# Antibody Fv variants against the transcriptional activator HlyU

Target, HlyU from Alphaproteobacteria: MSFWKTLFGGKSAAHSTAAKTSPPEAYNGFTIRAAPFKADAQYQAAGFIEKEIAGVRKEHHFIRADFFASYDDAVTFSLTKARQIIDLQGDRVFD

Starting Fv: VH: QVQLVQSGAEVKKPGASVKVSCKAFGYTFTDENIHWVRQAPGQGLEWVGWIFPLIGATNYAQKFQGRVTMTRDTSISTAYMELSRLRSDDTAVYYCAREDGASIASSIWGQGTMVTVSS VL: DIQMTQSPSSVSASVGDRVTIACRASESILNTLNWYQQRPGKAPQLLIYAASRLQSGVPSRFSGSGSGTDFTLTINSLQPEDFATYYCQQVGLIPLTFGGGTKLEIK

Co-folded model of the target and the binder:
């Protein structure tokens, strides 16, 4: 898998709210979703962090260099990382 | 206080295996990846792999695939790295490190475990 | 594997100097780049993540810049405790490779 596909492979799939996105989940005033995508017969961890700030919906897309054979494991990991990103950065995740 | 405490130095013969432990304190062990990084004497840092303790999932650098096994025991907040079929060029300090959030960045490191492989 | 080339391999400087250390990736890693400091006999310590974000507790004289393939760590007004070895690490693609290190020595 090329570095470009690893980093940008989720942009087409990750911009979609289609069947590969986990149900939205509230966390500390944010909405999080896992969005793992296929990479060489594995699932690469990725997700979205969203929040409405001053009437504007902000969105952060993250992609990680973590690979899982199981889609469900990739979802669990991605949601765990979304929560940790929020805990570390808060609203600064949108900067 | 968040910290990682590793097992003591090991001396091994070529062909043996070594298992290094890394006990976590002061945070929720299952929530953060644990990375393993090694450093041969006088050399730079080399990433070995990581484990996600919540589910036990691992990713290894390809050069260690088939020789390294990373596990954990969540009941004692401890991660393990086992390296088999040791060679002299596996002589290094082995660090565990806790990942910290949004970037894959290791903010908390163990003290290191010296593993010496010699005839 | 993504190769990380660090330069210089060593640098001599005086307290109060400004030092820059370069790190080049063999292919674009966007901003997925960390910087670590390692004092002799000690574990590495994180300085910078995401190319330019300062880790909590790290003095503001440290800064990181760059994206894509070319990255720089800058230390303004060197202090005695800054004499150490510095490593970059890419975290965009496994294996998560480190640069070869830059040893910063007192002049």
């Amino acid at each position: 898998m090329s570095f470009w596909k690893t980093l940008f492979g989720g942009k087409s799939a990750a911009h979609s709210t289609a069947a590969k996105t986990s149900p939205p989940e509230a966390y500390n005033g944010f909405t999080i979703r896992a969005a793992p995508f296929k990479a060489d017969a594995q699932y690469q961890a990725a997700g979205f962090i969203e929040k409405e700030i001053a009437g504007v919906r902000k969105e952060h897309h993250f992609i990680r260099a973590d690979f899982f054979a199981s889609y469900d494991d990739a979802v669990t990991f991605s949601l765990t990382k979304a929560r940790q990103i929020i805990d570390l950065q808060g609203d600064r995740v949108f900067d | 206080q968040v910290q990682l405490v590793q097992s003591g130095a090991e001396v091994k013969k070529p062909g043996a295996s070594v298992k290094v432990s890394c006990k976590a304190f002061g945070y929720t062990f299952t929530d953060e990846n644990i990375h393993w990084v090694r450093q041969a004497p006088g050399q730079g840092l080399e990433w070995v792999g990581w484990i996600f303790p919540l589910i036990g999932a691992t990713n290894y650098a390809q050069k260690f695939q088939g020789r390294v096994t990373m596990t954990r025991d969540t009941s004692i907040s401890t991660a393990y790295m086992e390296l088999s079929r040791l060679r002299s060029d596996d002589t290094a300090v082995y660090y565990c490190a806790r990942e910290d959030g949004a970037s894959i960045a290791s903010s908390i490191w163990g003290q290191g475990t010296m593993v010496t492989v010699s005839s | 594997d993504i190769q990380m080339t660090q330069s210089p391999s060593s640098v001599s400087a005086s307290v109060g100097d400004r030092v820059t250390i370069a790190c080049r990736a063999s292919e674009s890693i966007l901003n997925t780049l960390n910087w670590y400091q390692q004092r002799p006999g000690k574990a590495p310590q994180l300085l910078i993540y995401a190319a330019s974000r300062l880790q909590s507790g790290v003095p503001s004289r440290f800064s990181g810049s760059g994206s894509g393939t070319d990255f720089t760590l800058t230390i303004n007004s060197l202090q005695p405790e800054d004499f150490a070895t510095y490593y970059c690490q890419q975290v965009g693609l496994i294996p998560l490779t480190f640069g070869g290190g830059t040893k910063l020595e007192i002049k």

The site on HlyU centres on a loop, R64 to F68, and a helical face carrying D73, T76, F77, T80, K81 and Q84, with the strand residue Q42 alongside. It mixes aromatic rings with charges of both signs.

Binder residues take the prefix H: for the heavy chain or L: for the light chain, and are numbered sequentially along each chain. Residues without a prefix belong to the target. All structures and binding outcomes here are computed predictions, with no experimental measurement behind them. Each design is compared with the baseline, the best variant so far, beginning with the starting Fv.

## Design 1: L:T32F

L:T32F is predicted to leave binding about the same. The threonine in CDR-L1 has no steady partner, whereas phenylalanine reaches F3 near the target's N terminus, and L:E27 and L:L93 pick up contact with S2. The added contact brings no evident benefit, and the baseline stays.

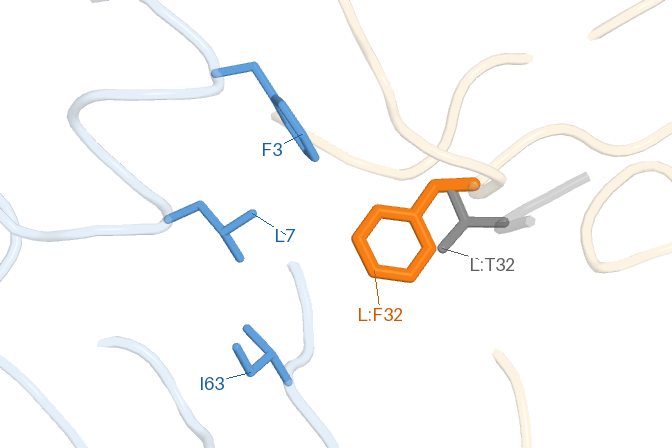
L:T32F with target F3, L7 and I63, showing the old side chain in gray, the new one in orange and target residues in blue. Each close-up shows one of several predicted models, with close polar atoms joined by dashes; the text counts only contacts that most of the models share.

## Design 2: H:A102S

With H:A102S, predicted binding is essentially unchanged. The CDR-H3 alanine rests against I85, while the more polar serine only grazes I85, L88 and Q89. The alanine's contact therefore seems to contribute little. The replacement is not kept.

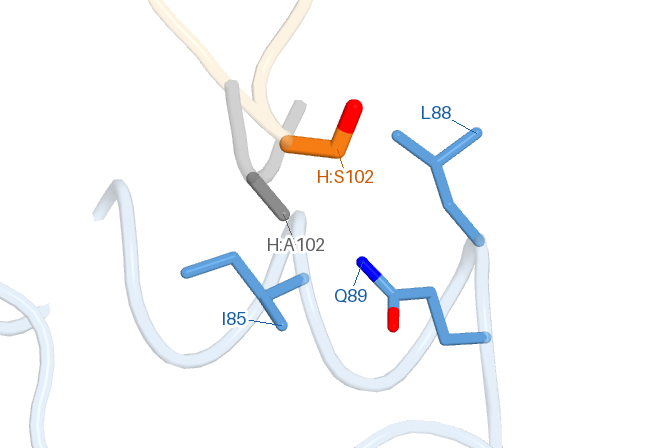
H:A102S beside target I85, L88 and Q89.

## Design 3: H:F52V/H:I55Q

The H:F52V/H:I55Q design is predicted to bind far more weakly and is set aside. In the baseline's CDR-H2, H:F52 lies against F77 and T80, and H:I55 against D73. The variant cannot be placed reliably, so its contacts are unknown. Shrinking the ring and making its neighbour polar probably removes nonpolar cover from the helix, though the two effects cannot be separated.

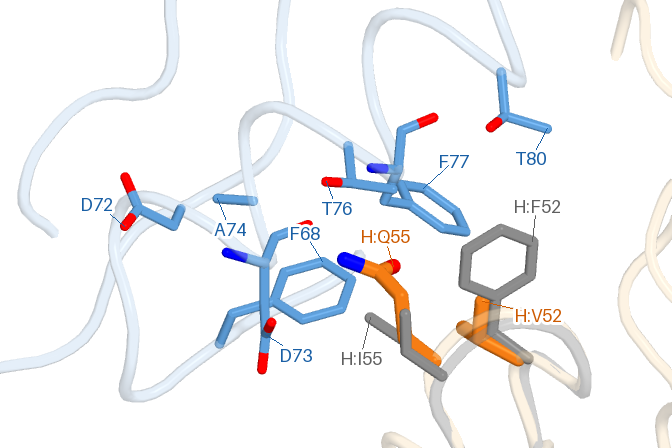
H:F52V/H:I55Q laid onto the baseline pose, with target F68, D72, D73, A74, T76, F77 and T80.

## Design 4: H:N33D

H:N33D is predicted to weaken binding sharply. The CDR-H1 asparagine hydrogen-bonds to D66 and sits against F77, and the variant has no dependable bound structure. Aspartate is nearly the same shape, but it lacks the amide's hydrogen-bond donor and would put a negative charge beside D66. That mismatch is the likely cause, and H:N33 stays.

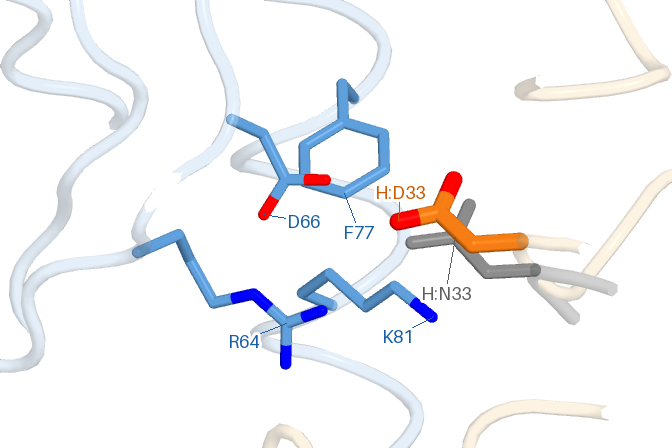
H:N33D among target R64, D66, F77 and K81.

## Design 5: H:E99D/L:S28M

Together, H:E99D/L:S28M are predicted to weaken binding, and neither is kept. H:E99 in CDR-H3 forms salt bridges with R64 and K81, while L:S28 in CDR-L1 only brushes F3 and W4. The variant's placement is uncertain. The shorter aspartate may reach the basic residues less well, but the methionine could also contribute.

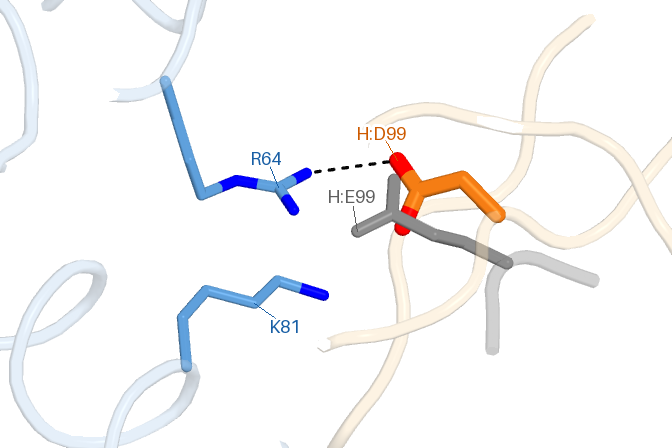
H:E99D with target R64 and K81.

## Design 6: H:E99H/H:I104E

The Fv carrying H:E99H/H:I104E is predicted to bind more weakly. Histidine removes the negative charge that pairs with R64 and K81, and glutamate puts a charge where H:I104, also in CDR-H3, makes nonpolar contact with R64 and A65. No trustworthy structure emerges, but an acid at H:104 apparently does not stand in for the one at H:99. The baseline holds.

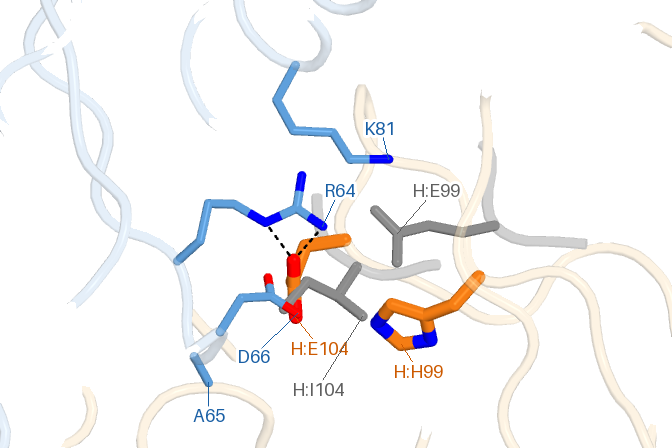
H:E99H/H:I104E near target R64, A65, D66 and K81.

## Design 7: H:N33E

H:N33E is predicted to weaken binding and is dropped. The variant's contacts are unresolved, but glutamate, like aspartate, replaces the neutral partner of D66 and F77 with an acid. The penalty is smaller than with aspartate, perhaps because a longer side chain can turn its charge away from D66.

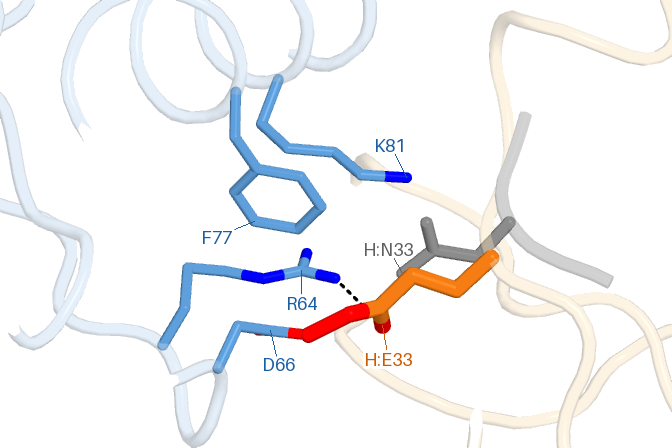
H:N33E among target R64, D66, F77 and K81.

## Design 8: H:D31A/H:A102K

H:D31A/H:A102K makes no appreciable difference to predicted binding. In CDR-H1, H:D31 bonds to Q84 through its backbone, so alanine can keep that hydrogen bond, and it adds one to K81. Lysine at H:102 lies along L88 and Q89, whereas alanine meets I85. Both positions look tolerant, unless their effects cancel, and the baseline is unchanged.

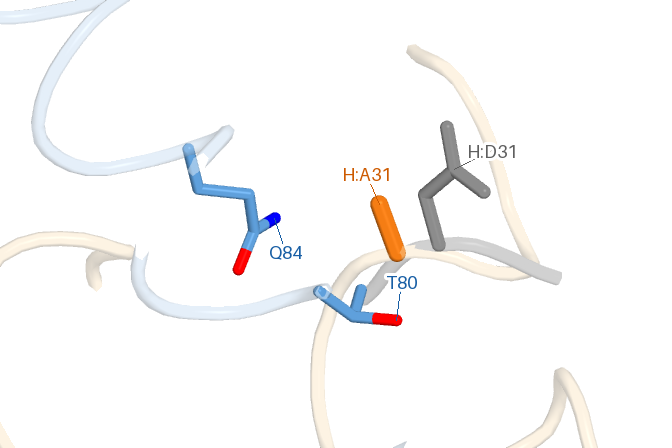
H:D31A beside target T80 and Q84.

## Design 9: H:G101V

With H:G101V, the Fv is predicted to bind more tightly. This CDR-H3 position keeps its backbone hydrogen bond to R64, and valine adds a side chain that settles against Q84, plausibly filling space that glycine leaves empty.

The surroundings adjust as well. H:E32 gains a hydrogen bond to Q84, H:W50 reaches F67 and H:F52 reaches F68. In exchange, H:D31 loses its backbone bond to Q84, H:F52 leaves T80, and H:E99 gives up its salt bridge with K81. This design becomes the baseline.

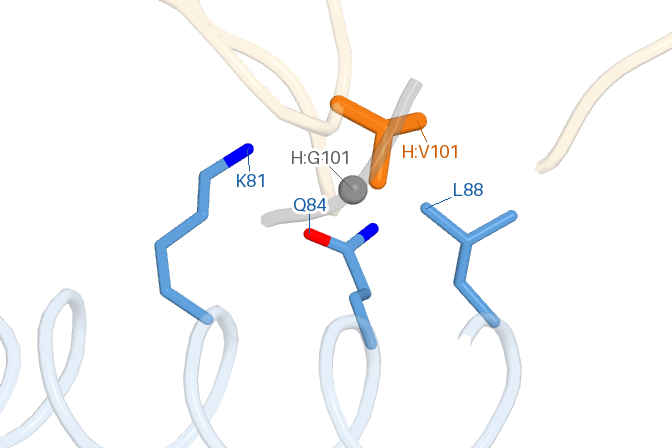
H:G101V with target K81, Q84 and L88.

## Design 10: H:F52K

H:F52K is predicted to weaken binding greatly. The baseline phenylalanine nestles among F68, T76 and F77, spanning loop and helix. The lysine variant finds no convincing bound position, probably because a flexible, charged chain is a poor substitute for a ring in this largely aromatic patch. H:F52 is retained.

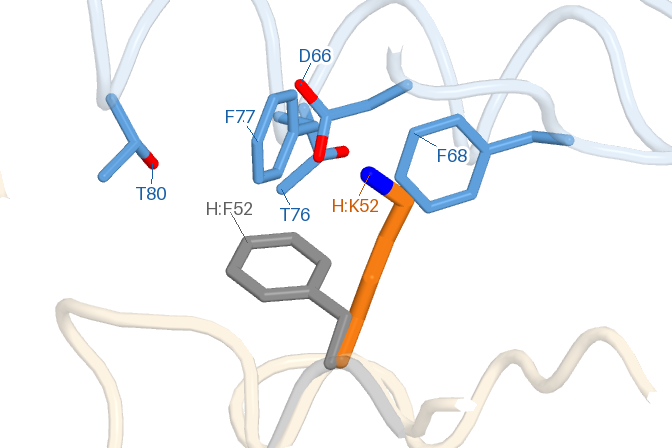
H:F52K laid onto the baseline pose, with target D66, F68, T76, F77 and T80.

## Design 11: H:W50V

The H:W50V design is predicted to bind much more weakly. Tryptophan in CDR-H2 covers D66 and F67 on the target loop. The new contacts cannot be read with confidence, but valine is presumably too small to cover the same surface. The tryptophan stays.

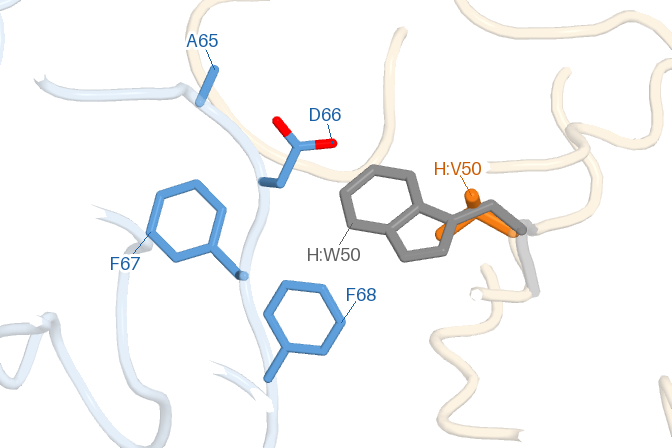
H:W50V superimposed on the baseline pose, with target A65, D66, F67 and F68.

## Design 12: H:L54F/H:I55E

The pair H:L54F/H:I55E is predicted to weaken binding severely and is discarded. In CDR-H2, H:L54 only skims T76 and T80, while H:I55 leans on D73 and T76. The variant has no reliable placement. Glutamate may be repelled by D73, although crowding by the larger phenylalanine cannot be excluded.

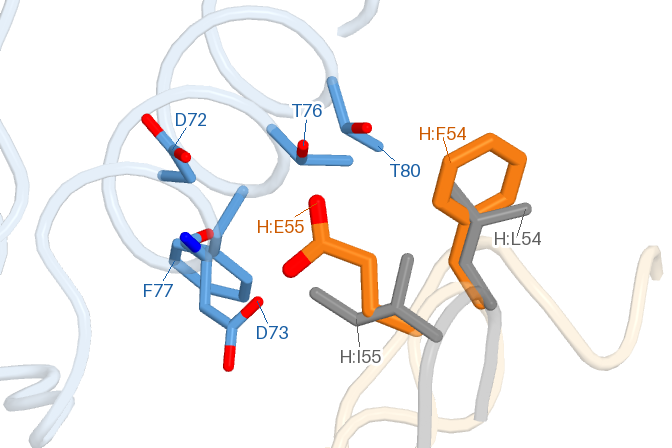
H:L54F/H:I55E laid onto the baseline pose, with target D72, D73, T76, F77 and T80.

## Design 13: L:I94Q

L:I94Q is predicted to strengthen binding. Isoleucine and glutamine at this CDR-L3 position both lie against F67, so the direct contact does not explain the gain. Nearby, H:W50 adds contact with F68 and L:L93 with F67, which suggests a closer fit around the loop's aromatic rings. L:I94Q joins H:G101V in the baseline.

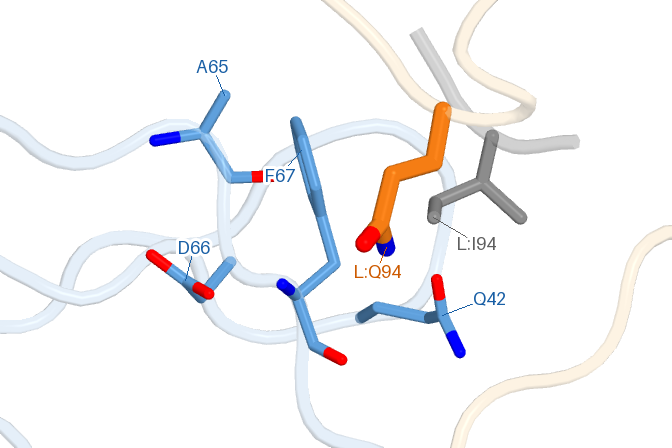
L:I94Q with target Q42, A65, D66 and F67.

## Design 14: H:N59G

After the replacement H:N59G, the Fv is predicted to bind far more weakly. The CDR-H2 asparagine hydrogen-bonds to the backbone of F67. Glycine makes no lasting contact, and H:W50 also loses touch with F67. The amide likely helps hold the target loop against the binder, and it stays in the baseline.

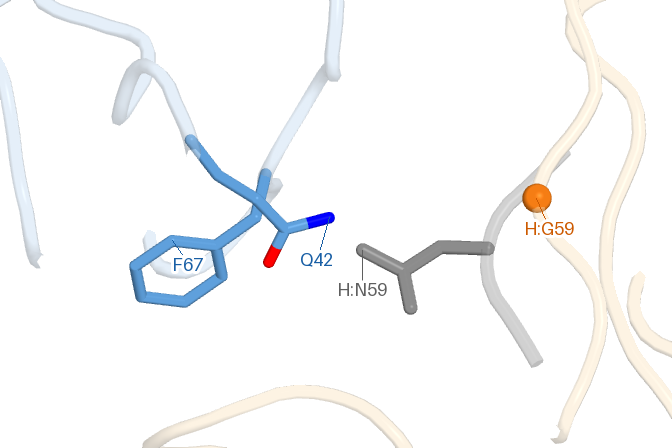
H:N59G beside target Q42 and F67.

## Design 15: H:F52T/H:L54S

H:F52T/H:L54S is predicted to weaken binding by a wide margin. In this baseline, H:F52 contacts T76, F77 and T80, with H:L54 at the fringe of T76 and T80. Both replacements are smaller and more polar, and the resulting complex is poorly defined. Loss of the ring would fit the other H:F52 variants, though serine may share the blame. Neither is carried forward.

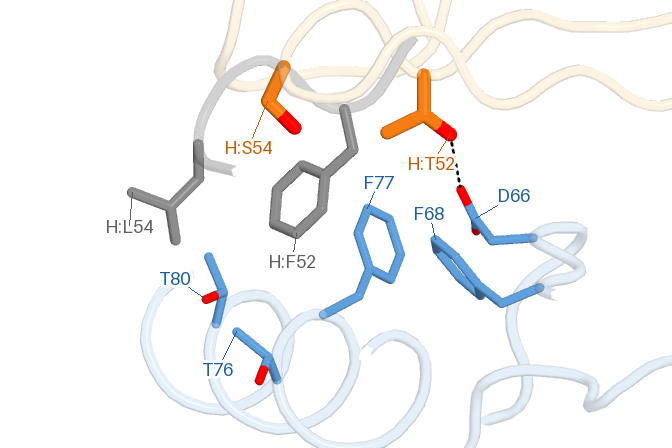
H:F52T/H:L54S with target D66, F68, T76, F77 and T80.

## Design 16: H:E32D/L:L30S

The H:E32D/L:L30S design is predicted to bind far more tightly. In CDR-H1, aspartate keeps the glutamate's salt bridge with K81 and hydrogen bond to Q84, and neighbouring H:D31 gains a backbone hydrogen bond to K81. In CDR-L1, leucine touches W4, whereas serine has no steady partner.

The shorter acid may draw CDR-H1 closer to the helix. Still, these modest contact changes do not fully explain so large a gain, and neither replacement is tested alone. Both enter the baseline.

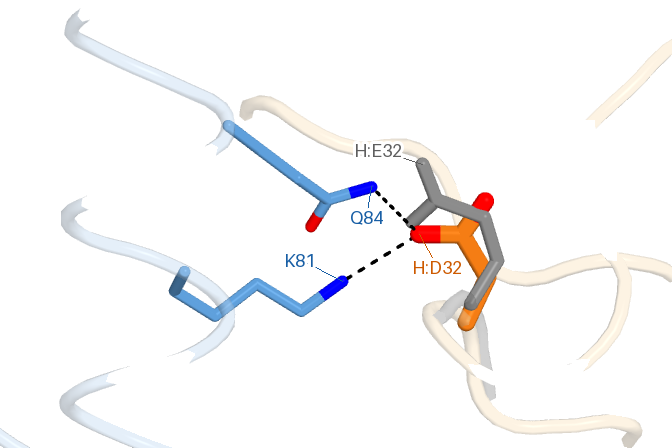
H:E32D with target K81 and Q84.

## Design 17: H:N59F/H:E99V

H:N59F/H:E99V is predicted to weaken binding greatly. Phenylalanine gives up the hydrogen bond to the F67 backbone and merely grazes Q42. Valine has no stable contact, so the salt bridge with R64 goes, along with the glutamate's unfavourable closeness to D66.

The Fv shifts on the target. H:D100 now pairs with R64 and H:I104 meets L88, but H:D31 loses T80 and K81, and H:W50 loses F67. The new contacts apparently fail to compensate, and the baseline stands.

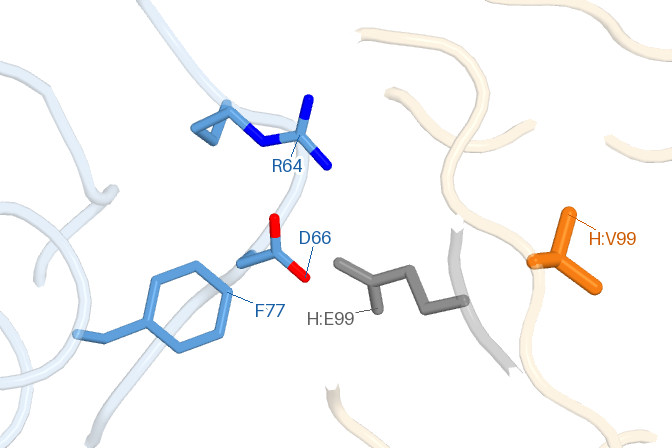
H:E99V near target R64, D66 and F77.

## The resulting Fv

The best design in the series carries H:E32D/H:G101V/L:L30S/L:I94Q. It is predicted to bind far more tightly than the starting Fv, and its interface is modelled with confidence.

Final sequence: VH: QVQLVQSGAEVKKPGASVKVSCKAFGYTFTDDNIHWVRQAPGQGLEWVGWIFPLIGATNYAQKFQGRVTMTRDTSISTAYMELSRLRSDDTAVYYCAREDVASIASSIWGQGTMVTVSS VL: DIQMTQSPSSVSASVGDRVTIACRASESISNTLNWYQQRPGKAPQLLIYAASRLQSGVPSRFSGSGSGTDFTLTINSLQPEDFATYYCQQVGLQPLTFGGGTKLEIK

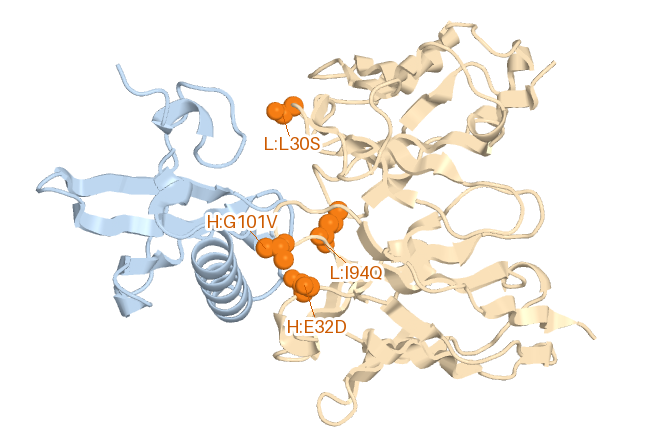
The whole final complex, with HlyU in pale blue, the Fv in pale orange and the side chains that differ from the start as orange spheres.

## What HlyU wants from a binder

The predictions favor large aromatic side chains at H:50 and H:52, covering F67, F68, T76 and F77, with a nonpolar residue at H:55 against D73 and T76. They also favor neutral amides at H:33 and H:59, hydrogen-bonded to D66 and the F67 backbone respectively. Single replacements support each of these preferences except H:55, which changes only in pairs.

Acids appear to suit positions facing the target's basic residues, with glutamate at H:99 toward R64 and aspartate at H:32 toward K81. That evidence also comes from pairs, and the aspartate is favored together with serine at L:30. Valine is preferred over glycine at H:101, beside Q84, and glutamine over isoleucine at L:94, beside F67. H:31, H:102 and L:32 seem tolerant, and extra contact with the target's N terminus brings no predicted advantage.

The changes to avoid, by these predictions, are acids at H:33 and probably H:55, where they would face target aspartates, small or charged substitutes for the CDR-H2 aromatics, and loss of the hydrogen bond from H:59 to the target loop.